# A Minibinder Against the DUF7716 Domain-Containing Protein from Bacteroides

A phenylalanine set among aspartates in a loop was the most distinctive residue of the binding site on this target, a DUF7716 domain-containing protein from Bacteroides. All structures and binding effects described here were computed, and none was measured.

Target sequence: MKEFGTIGDLINAYKAIPCDAYIYCSKSVIETENLENGKYLVIESEEEDGYVETEDGEVPKQAYNLGMSSLVDVETFKDILSFQYKLNPKTLYKDCIKAIEYYLSNDDFLDE

Starting minibinder, 71 residues: SEAGMSPEEREQYYALKGAMRSLLLLMYLNDITSFDDPRVAAMLAEIRAAFPPADVQRGVDAIRARVARRQ

A model of the two together, with the target as the first chain:
Amino acid sequence: MKEFGTIGDLINAYKAIPCDAYIYCSKSVIETENLENGKYLVIESEEEDGYVETEDGEVPKQAYNLGMSSLVDVETFKDILSFQYKLNPKTLYKDCIKAIEYYLSNDDFLDE
Amino acid sequence: SEAGMSPEEREQYYALKGAMRSLLLLMYLNDITSFDDPRVAAMLAEIRAAFPPADVQRGVDAIRARVARRQ
């Protein structure tokens, strides 16, 4: 599993992250609705070590022990960014943030 | 809402959303604007075989509108 200190580090690595994985985030990201307010953890499906039942569903023990919440699967994360870069090859960091936030709120791609 | 669905209905709902997302990505990432493209037609045929026609048609209409806006 791999830790990312910022959303920017995660965005910069999006092509390299294994597809069969899930992204977890600091609870503060969810609570403040701000991707910049926390850290990220990527856990591949084969690395999962049991699950803990929480109020918001099940999370792997590794994520639970670090106080992490579920964010989104890696395949969807890659799709969000691929779609955004296809729309605008000159996409900036702030545009990536907007695209991710839009998808998480609307369960659909931002298409401006 | 998701809260009002059985586990089976929820699974079907997300499966359709994933399938429609794959179709949208196929068209956008490959600059495909026509549903007559063989790759699109093949994927759509699989989707139609697995999901209720009305639900599929709503997804198709949404994709068609998005593709038209990009032209």
């Amino acid at each position: 599993m791999k830790e990312f200190g910022t959303i920017g580090d995660l965005i910069n690595a999006y092509k390299a992250i294994p597809c069969d994985a899930y992204i977890y985030c600091s609870k503060s990201v969810i609570e403040t609705e701000n991707l910049e307010n926390g850290k990220y953890l990527v856990i591949e499906s084969e690395e999962e070590d049991g699950y803990v039942e929480t109020e918001d569903g099940e999370v792997p023990k590794q994520a639970y022990n670090l106080g992490m919440s579920s964010l989104v699967d890696v395949e969807t994360f890659k799709d969000i960014l691929s779609f955004q870069y296809k729309l605008n090859p000159k996409t900036l960091y702030k545009d990536c943030i907007k695209a991710i936030e839009y998808y998480l709120s609307n369960d659909d791609f931002l298409d401006e | 809402s998701e809260a009002g669905m059985s586990p089976e209905e929820r699974e079907q709902y997300y499966a359709l959303k994933g399938a429609m997302r794959s179709l949208l990505l196929l068209m956008y990432l490959n600059d495909i604007t026509s549903f007559d493209d063989p790759r699109v037609a093949a994927m759509l045929a699989e989707i139609r075989a697995a999901f209720p026609p009305a639900d599929v048609q709503r997804g198709v209409d949404a994709i068609r509108a998005r593709v038209a806006r990009r032209q």

On the target, the loop carried Phe109 with Asp107, Asp108 and Asp111. Neighboring helices supplied Phe83, Leu87 and Tyr103, along with the polar or charged Glu75, Asp79, Ser82 and Lys86.

The starting binder laid Leu24, Leu25, Tyr28 and Leu29 of helix 1 across this surface, while Lys17 and Arg21 reached the target loop. Binder Asp31 paired with target Lys86, and Arg66 approached the loop from helix 3. Each candidate was made from the baseline, the best design up to that point, and replaced it only by ranking higher.

## The rim of the site and the face of helix 1

The first candidate carried Ser22Lys, at a helix 1 position where serine had no lasting contact with the target. Computed binding went up, and this became the baseline. The lysine lay against target Glu75 and formed salt bridges with Glu75 and Asp79, probably because it had the reach and charge that serine lacked. Binder Arg21 also gave up a hydrogen bond to target Thr76 and settled against Tyr103 and Asp107.

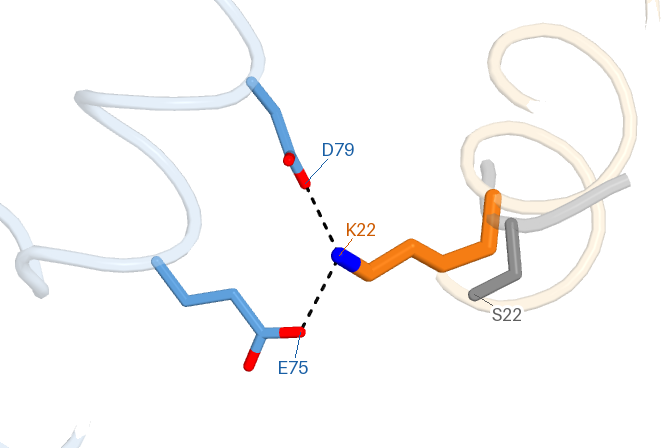
Ser22Lys with target Glu75 and Asp79; close-ups show the old side chain in gray, the new one in orange and target residues in blue. In every panel, a dashed line is a polar contact in that particular model; a bond that most other predictions lack is treated as absent in the text.

Ala65Glu placed an acid on helix 3, where alanine had made no steady target contact. The ranking was essentially unchanged, and the substitution was not kept. The glutamate found no partner either, which suggested that its charge lay too far from the acidic site to matter.

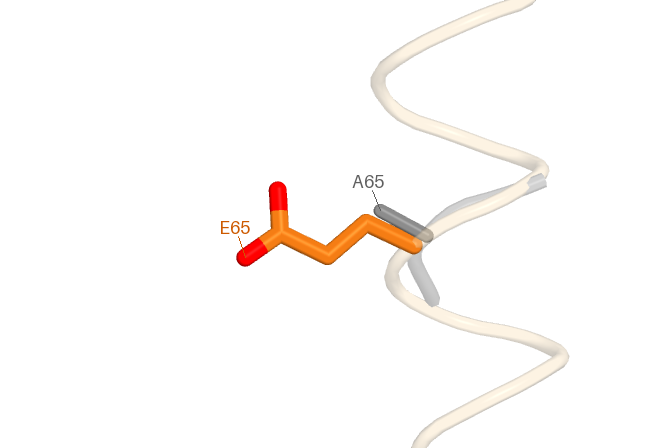
Ala65Glu, with no target residue close enough to be drawn.

Lys22Gly removed the side chain that paired with target Glu75 and Asp79. This candidate ranked lower. Glycine held on to neither acid, so the missing salt bridges were the likely cause, although its flexibility may also have loosened the helix.

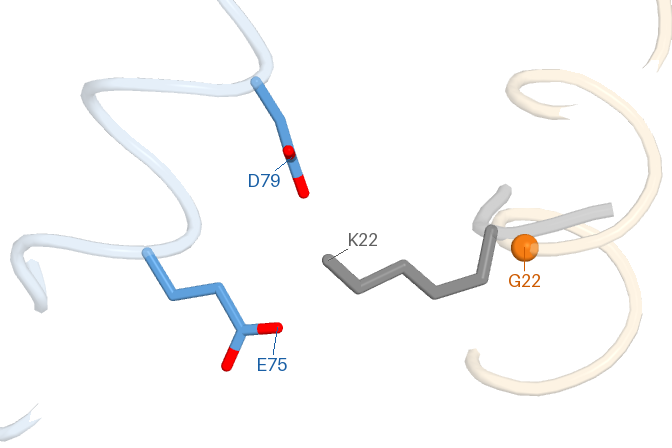
Lys22Gly beside target Glu75 and Asp79.

Further along helix 1, Leu29Glu replaced a leucine that rested on target Ser82 and Lys86. The modelled interface deteriorated sharply, and the binder could no longer be placed with confidence. Although glutamate can pair with lysine, the position apparently called for nonpolar packing, perhaps against the hydrocarbon stem of Lys86.

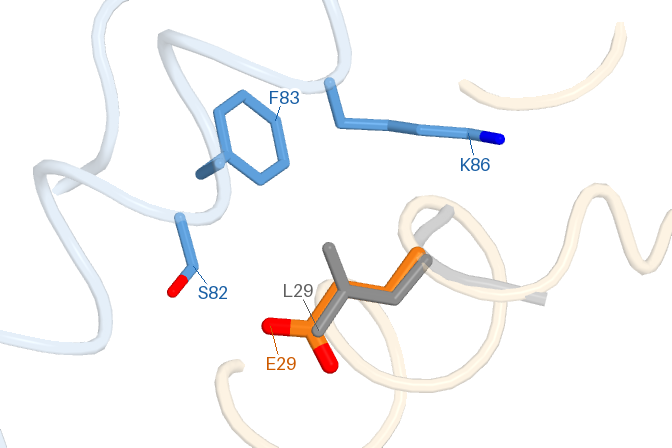
Leu29Glu laid onto the earlier design's pose, with target Ser82, Phe83 and Lys86.

Arg21Leu changed a residue that lay against target Tyr103, Asp107 and Phe109. The arginine also formed a salt bridge with Asp107 and hydrogen bonds to Tyr103 and the Asp107 backbone. Computed binding went down steeply. The binder adopted a different pose, in which leucine touched target Tyr103, Asn106, Asp107 and Phe109. Packing alone seemed a poor replacement for the polar bonds of a guanidinium group.

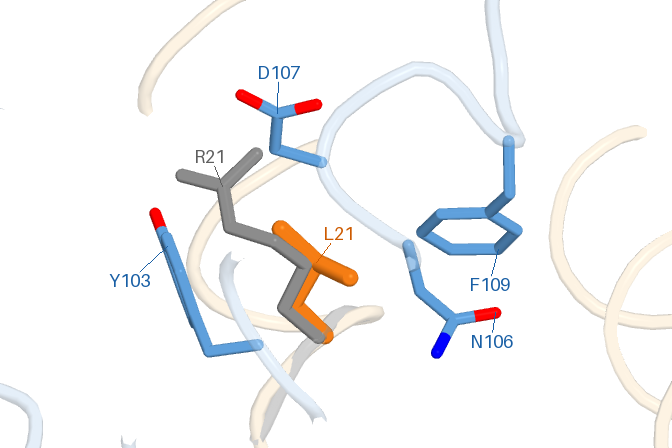
Arg21Leu with the old binder laid onto the new pose, showing target Tyr103, Asn106, Asp107 and Phe109.

## The end of helix 3 and the periphery

Ala19Arg + Arg70Leu altered helices 1 and 3 together, at positions that had no stable contact with the target. The pair was predicted to stabilize the complex greatly, and both substitutions entered the baseline. Leu70 packed against target Phe83 and Asp111, whereas Arg19 remained unengaged. Binder Tyr28 gained contact with target Lys86 and lost Leu87 and Asp111, while binder Leu24 eased away from Phe83. New nonpolar cover for Phe83 was a plausible explanation, but neither substitution was tested alone, so the credit could not be assigned.

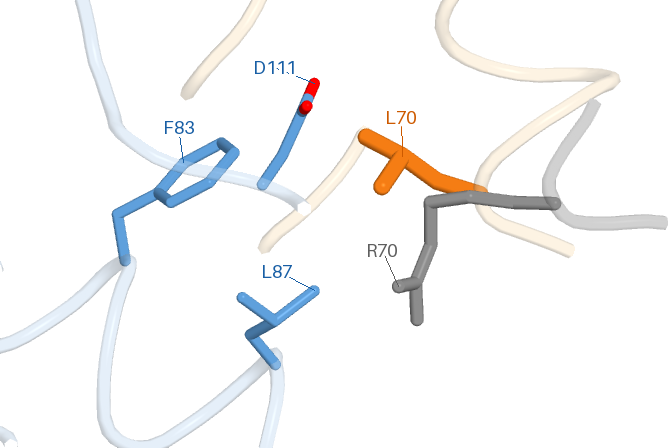
Arg70Leu with target Phe83, Leu87 and Asp111.

Lys22Gln put a neutral amide in place of the amine that bridged target Glu75 and Asp79. The candidate ranked far lower. Glutamine, though fairly long and well suited to a helix, made no persistent contact. Taken with serine and glycine, it pointed to positive charge as the useful property here.

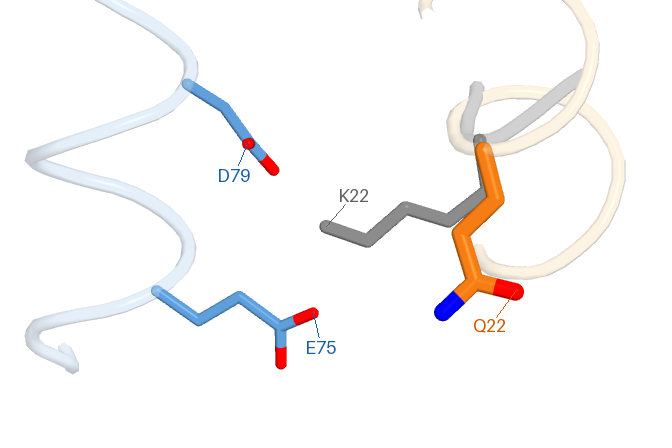
Lys22Gln near target Glu75 and Asp79.

Glu2Leu + Met43Ala changed a loop residue near the binder's amino terminus and a residue in helix 2, neither of which engaged the target. Computed binding stayed about level, and the baseline stood. The new side chains also lay outside the interface, which probably explained the lack of effect.

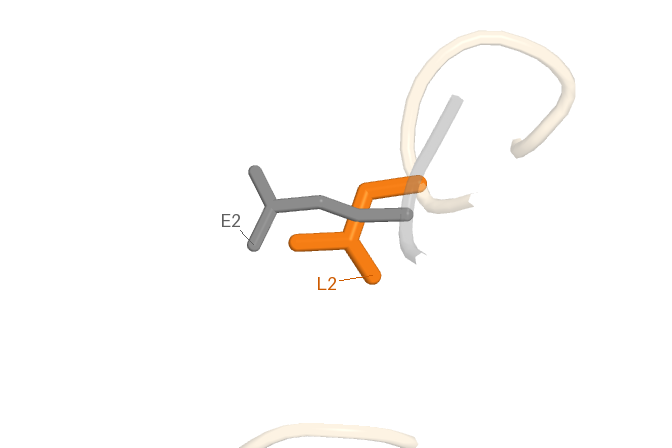
Glu2Leu, with no target residue near enough to show.

In the baseline, Arg69 of helix 3 formed a salt bridge with target Asp111, and Arg69Ala cut it back to a methyl group. This was predicted to destabilize the complex. The bridge disappeared, as did the contact between binder Leu70 and Asp111. A new hydrogen bond from binder Tyr28 to the backbone of target Leu87 apparently did not make up for these losses.

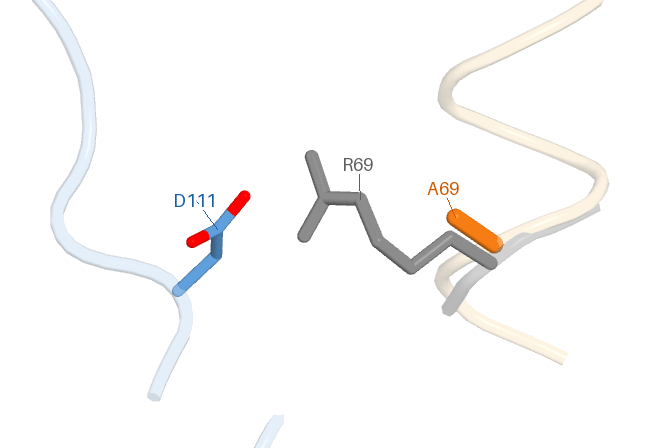
Arg69Ala opposite target Asp111.

## The aspartate-rich loop

Arg21Met offered a long, flexible, uncharged side chain where arginine had engaged target Tyr103, Asp107 and Phe109. Computed binding went far down, and no reliable pose emerged. As with leucine, the likely reason was that a nonpolar residue could neither donate the hydrogen bonds nor balance the charge of Asp107.

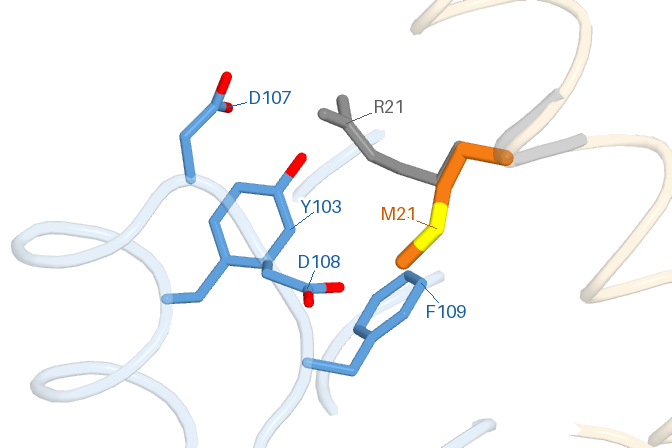
Arg21Met laid onto the earlier design's pose, with target Tyr103, Asp107, Asp108 and Phe109.

Leu29Met + Arg66Lys combined two conservative substitutions. Leu29 had touched target Ser82 and Lys86, while Arg66 had bridged target Asp108 and Asp111 and donated a hydrogen bond to the Phe109 backbone. The modelled interface deteriorated markedly. Yet both new residues kept those contacts, and the binder even gained others, including Leu24 against target Phe109. The contacts did not explain the result or show which substitution was responsible.

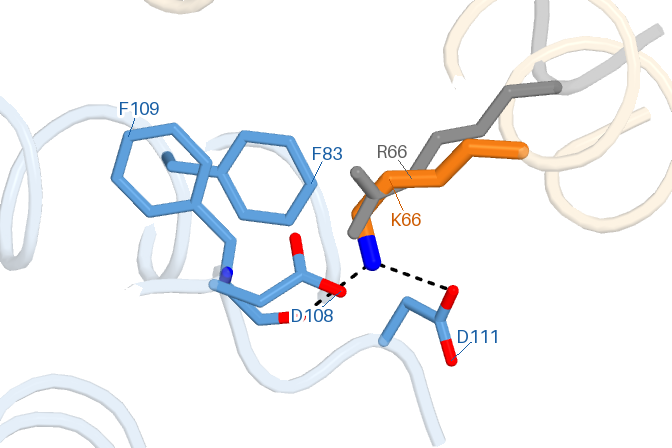
Arg66Lys in the double substitution, with target Phe83, Asp108, Phe109 and Asp111.

Arg66Lys was then made alone, replacing the same partner of target Asp108, Phe109 and Asp111. It too ranked far lower, so this substitution was sufficient for a large loss. Lysine retained the salt bridges, but here the backbone hydrogen bond was absent and binder Leu70 left Asp111. Because those contacts had survived in the double substitution, a more consistent inference was that the loop suited the broad, flat guanidinium group better than a compact amine.

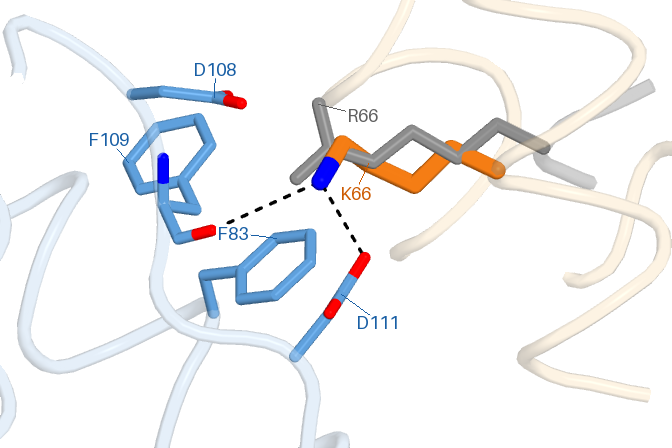
Arg66Lys alone, with target Phe83, Asp108, Phe109 and Asp111.

## The surface around target Phe83 and Phe109

Tyr28Ile exchanged an aromatic ring lying on target Phe83 and Lys86 for a branched aliphatic group. Computed binding hardly moved, and tyrosine stayed in the baseline. Isoleucine touched only Phe83, which gained contact with binder Leu24 and lost it with binder Leu70. The nonpolar packing seemed able to rearrange at little cost.

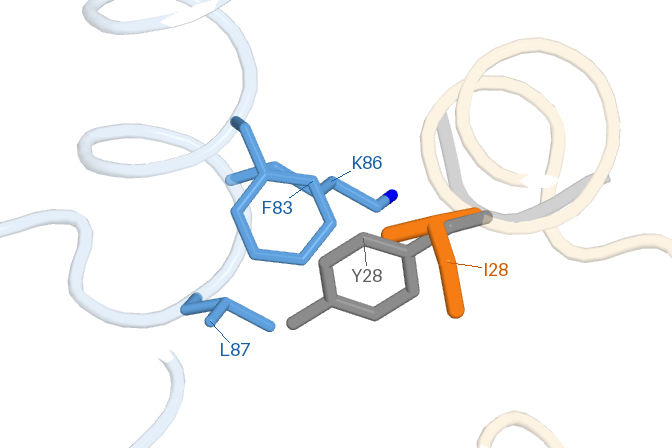
Tyr28Ile with target Phe83, Lys86 and Leu87.

Arg21Gln + Arg66Leu replaced the arginine at target Tyr103, Asp107 and Phe109 along with the one at Asp108, Phe109 and Asp111. The combination was predicted to destabilize the complex severely, and the binder's placement became uncertain. Loss of positive charge facing the acidic loop was the probable cause, though the share of each substitution could not be separated.

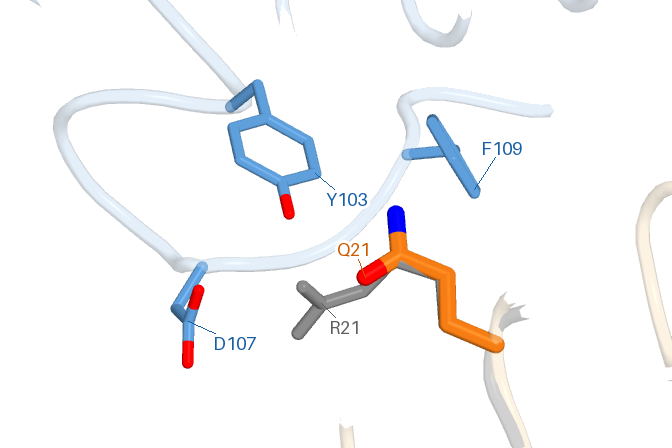
Arg21Gln laid onto the earlier design's pose, with target Tyr103, Asp107 and Phe109.

Tyr28Arg introduced a positive charge where the ring had met target Phe83 and Lys86. The candidate ranked much lower and yielded no trustworthy pose. Despite the acidity of the site as a whole, this corner was nonpolar and basic, so arginine may have been both costly to bury and repelled by Lys86.

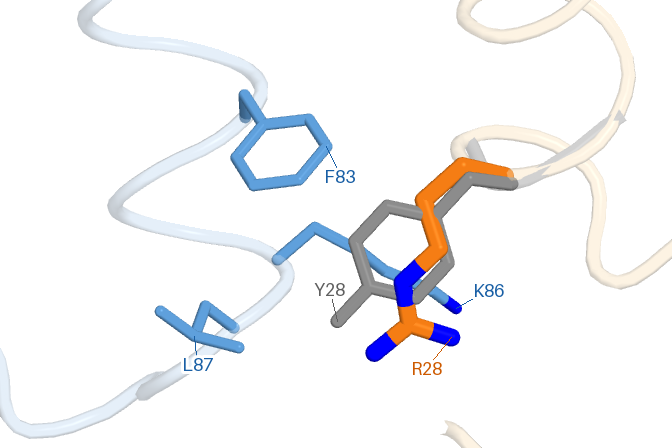
Tyr28Arg laid onto the earlier design's pose, with target Phe83, Lys86 and Leu87.

Tyr28Val put a much smaller side chain in place of that same ring on target Phe83 and Lys86. The modelled interface held roughly steady, and the baseline was retained. Valine still reached Phe83, as did binder Leu24, while binder Leu70 traded Phe83 for target Leu87 and binder Lys17 lost its bridge to target Asp107. Like isoleucine, valine suggested that nonpolar contact mattered more here than size or aromaticity.

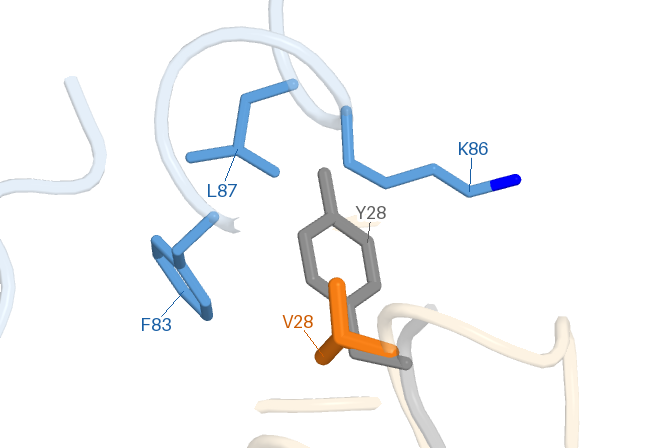
Tyr28Val beside target Phe83, Lys86 and Leu87.

Leu24Arg replaced a helix 1 leucine that only grazed target Phe83 and Phe109. Computed binding went down by a wide margin. The arginine did form salt bridges with target Asp108 and Asp111, but binder Arg66 lost its hydrogen bond to the Phe109 backbone. Binder Lys17 and Leu70 also parted from target Asp107 and Phe83, respectively. The added charge may have competed for aspartates that Arg66 already served.

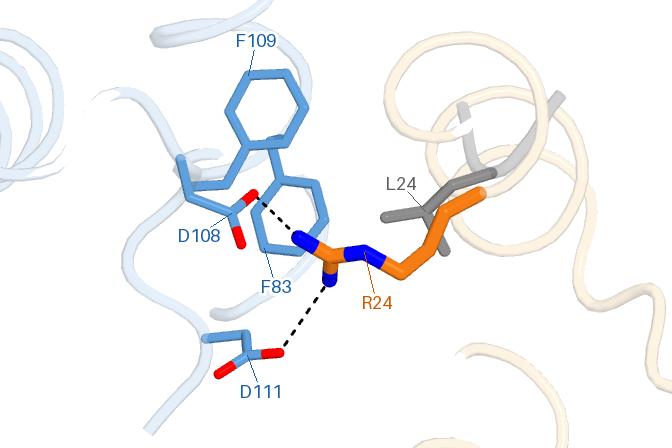
Leu24Arg with target Phe83, Asp108, Phe109 and Asp111.

Leu70Trp enlarged the helix 3 residue that sat against target Phe83 and Asp111. This candidate ranked far below the baseline. Tryptophan lost Phe83 and merely brushed Asp111, probably because its rigid indole could not fit where leucine had.

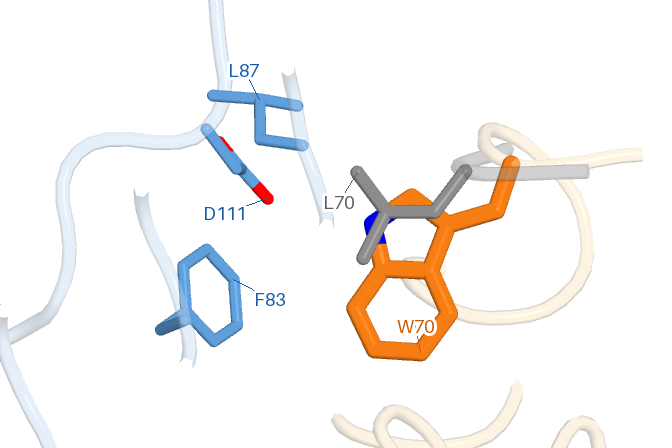
Leu70Trp near target Phe83, Leu87 and Asp111.

## The whole interface

The best design overall carried Ala19Arg + Ser22Lys + Arg70Leu, and its computed binding ranked far higher than that of the start.

Final sequence: SEAGMSPEEREQYYALKGRMRKLLLLMYLNDITSFDDPRVAAMLAEIRAAFPPADVQRGVDAIRARVARLQ

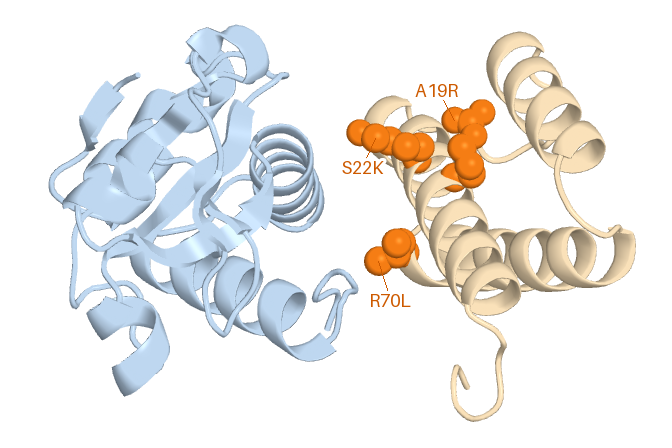
The final complex, with the target in pale blue, the binder in pale orange and side chains that differ from the start as orange spheres.

The predictions favored a nonpolar center bordered by precisely placed positive charges. On the binder, that meant arginine at position 21 for target Tyr103 and Asp107, arginine at 66 for Asp108, Asp111 and the Phe109 backbone, and lysine at 22 for Glu75 and Asp79. Binder Arg69 added support at target Asp111.

In the center, the favored binder had leucine at 29 against target Ser82 and Lys86, leucine at 70 against Phe83, and tyrosine, isoleucine or valine at 28. Binder Leu25 covered target Phe83 and Phe109, and binder Lys17 and Asp31 formed salt bridges, but these residues were never varied. The substitutions tried at binder positions 2, 43 and 65 made little difference.

The predictions disfavored neutral residues at binder positions 21, 22 and 69, lysine at 66, tryptophan at 70, and charge within the nonpolar face, whether arginine at 24 or 28 or glutamate at 29. Even on this acidic site, a new salt bridge appeared to help when it reached unpaired acids at the rim, and to hurt when it displaced contacts already in place.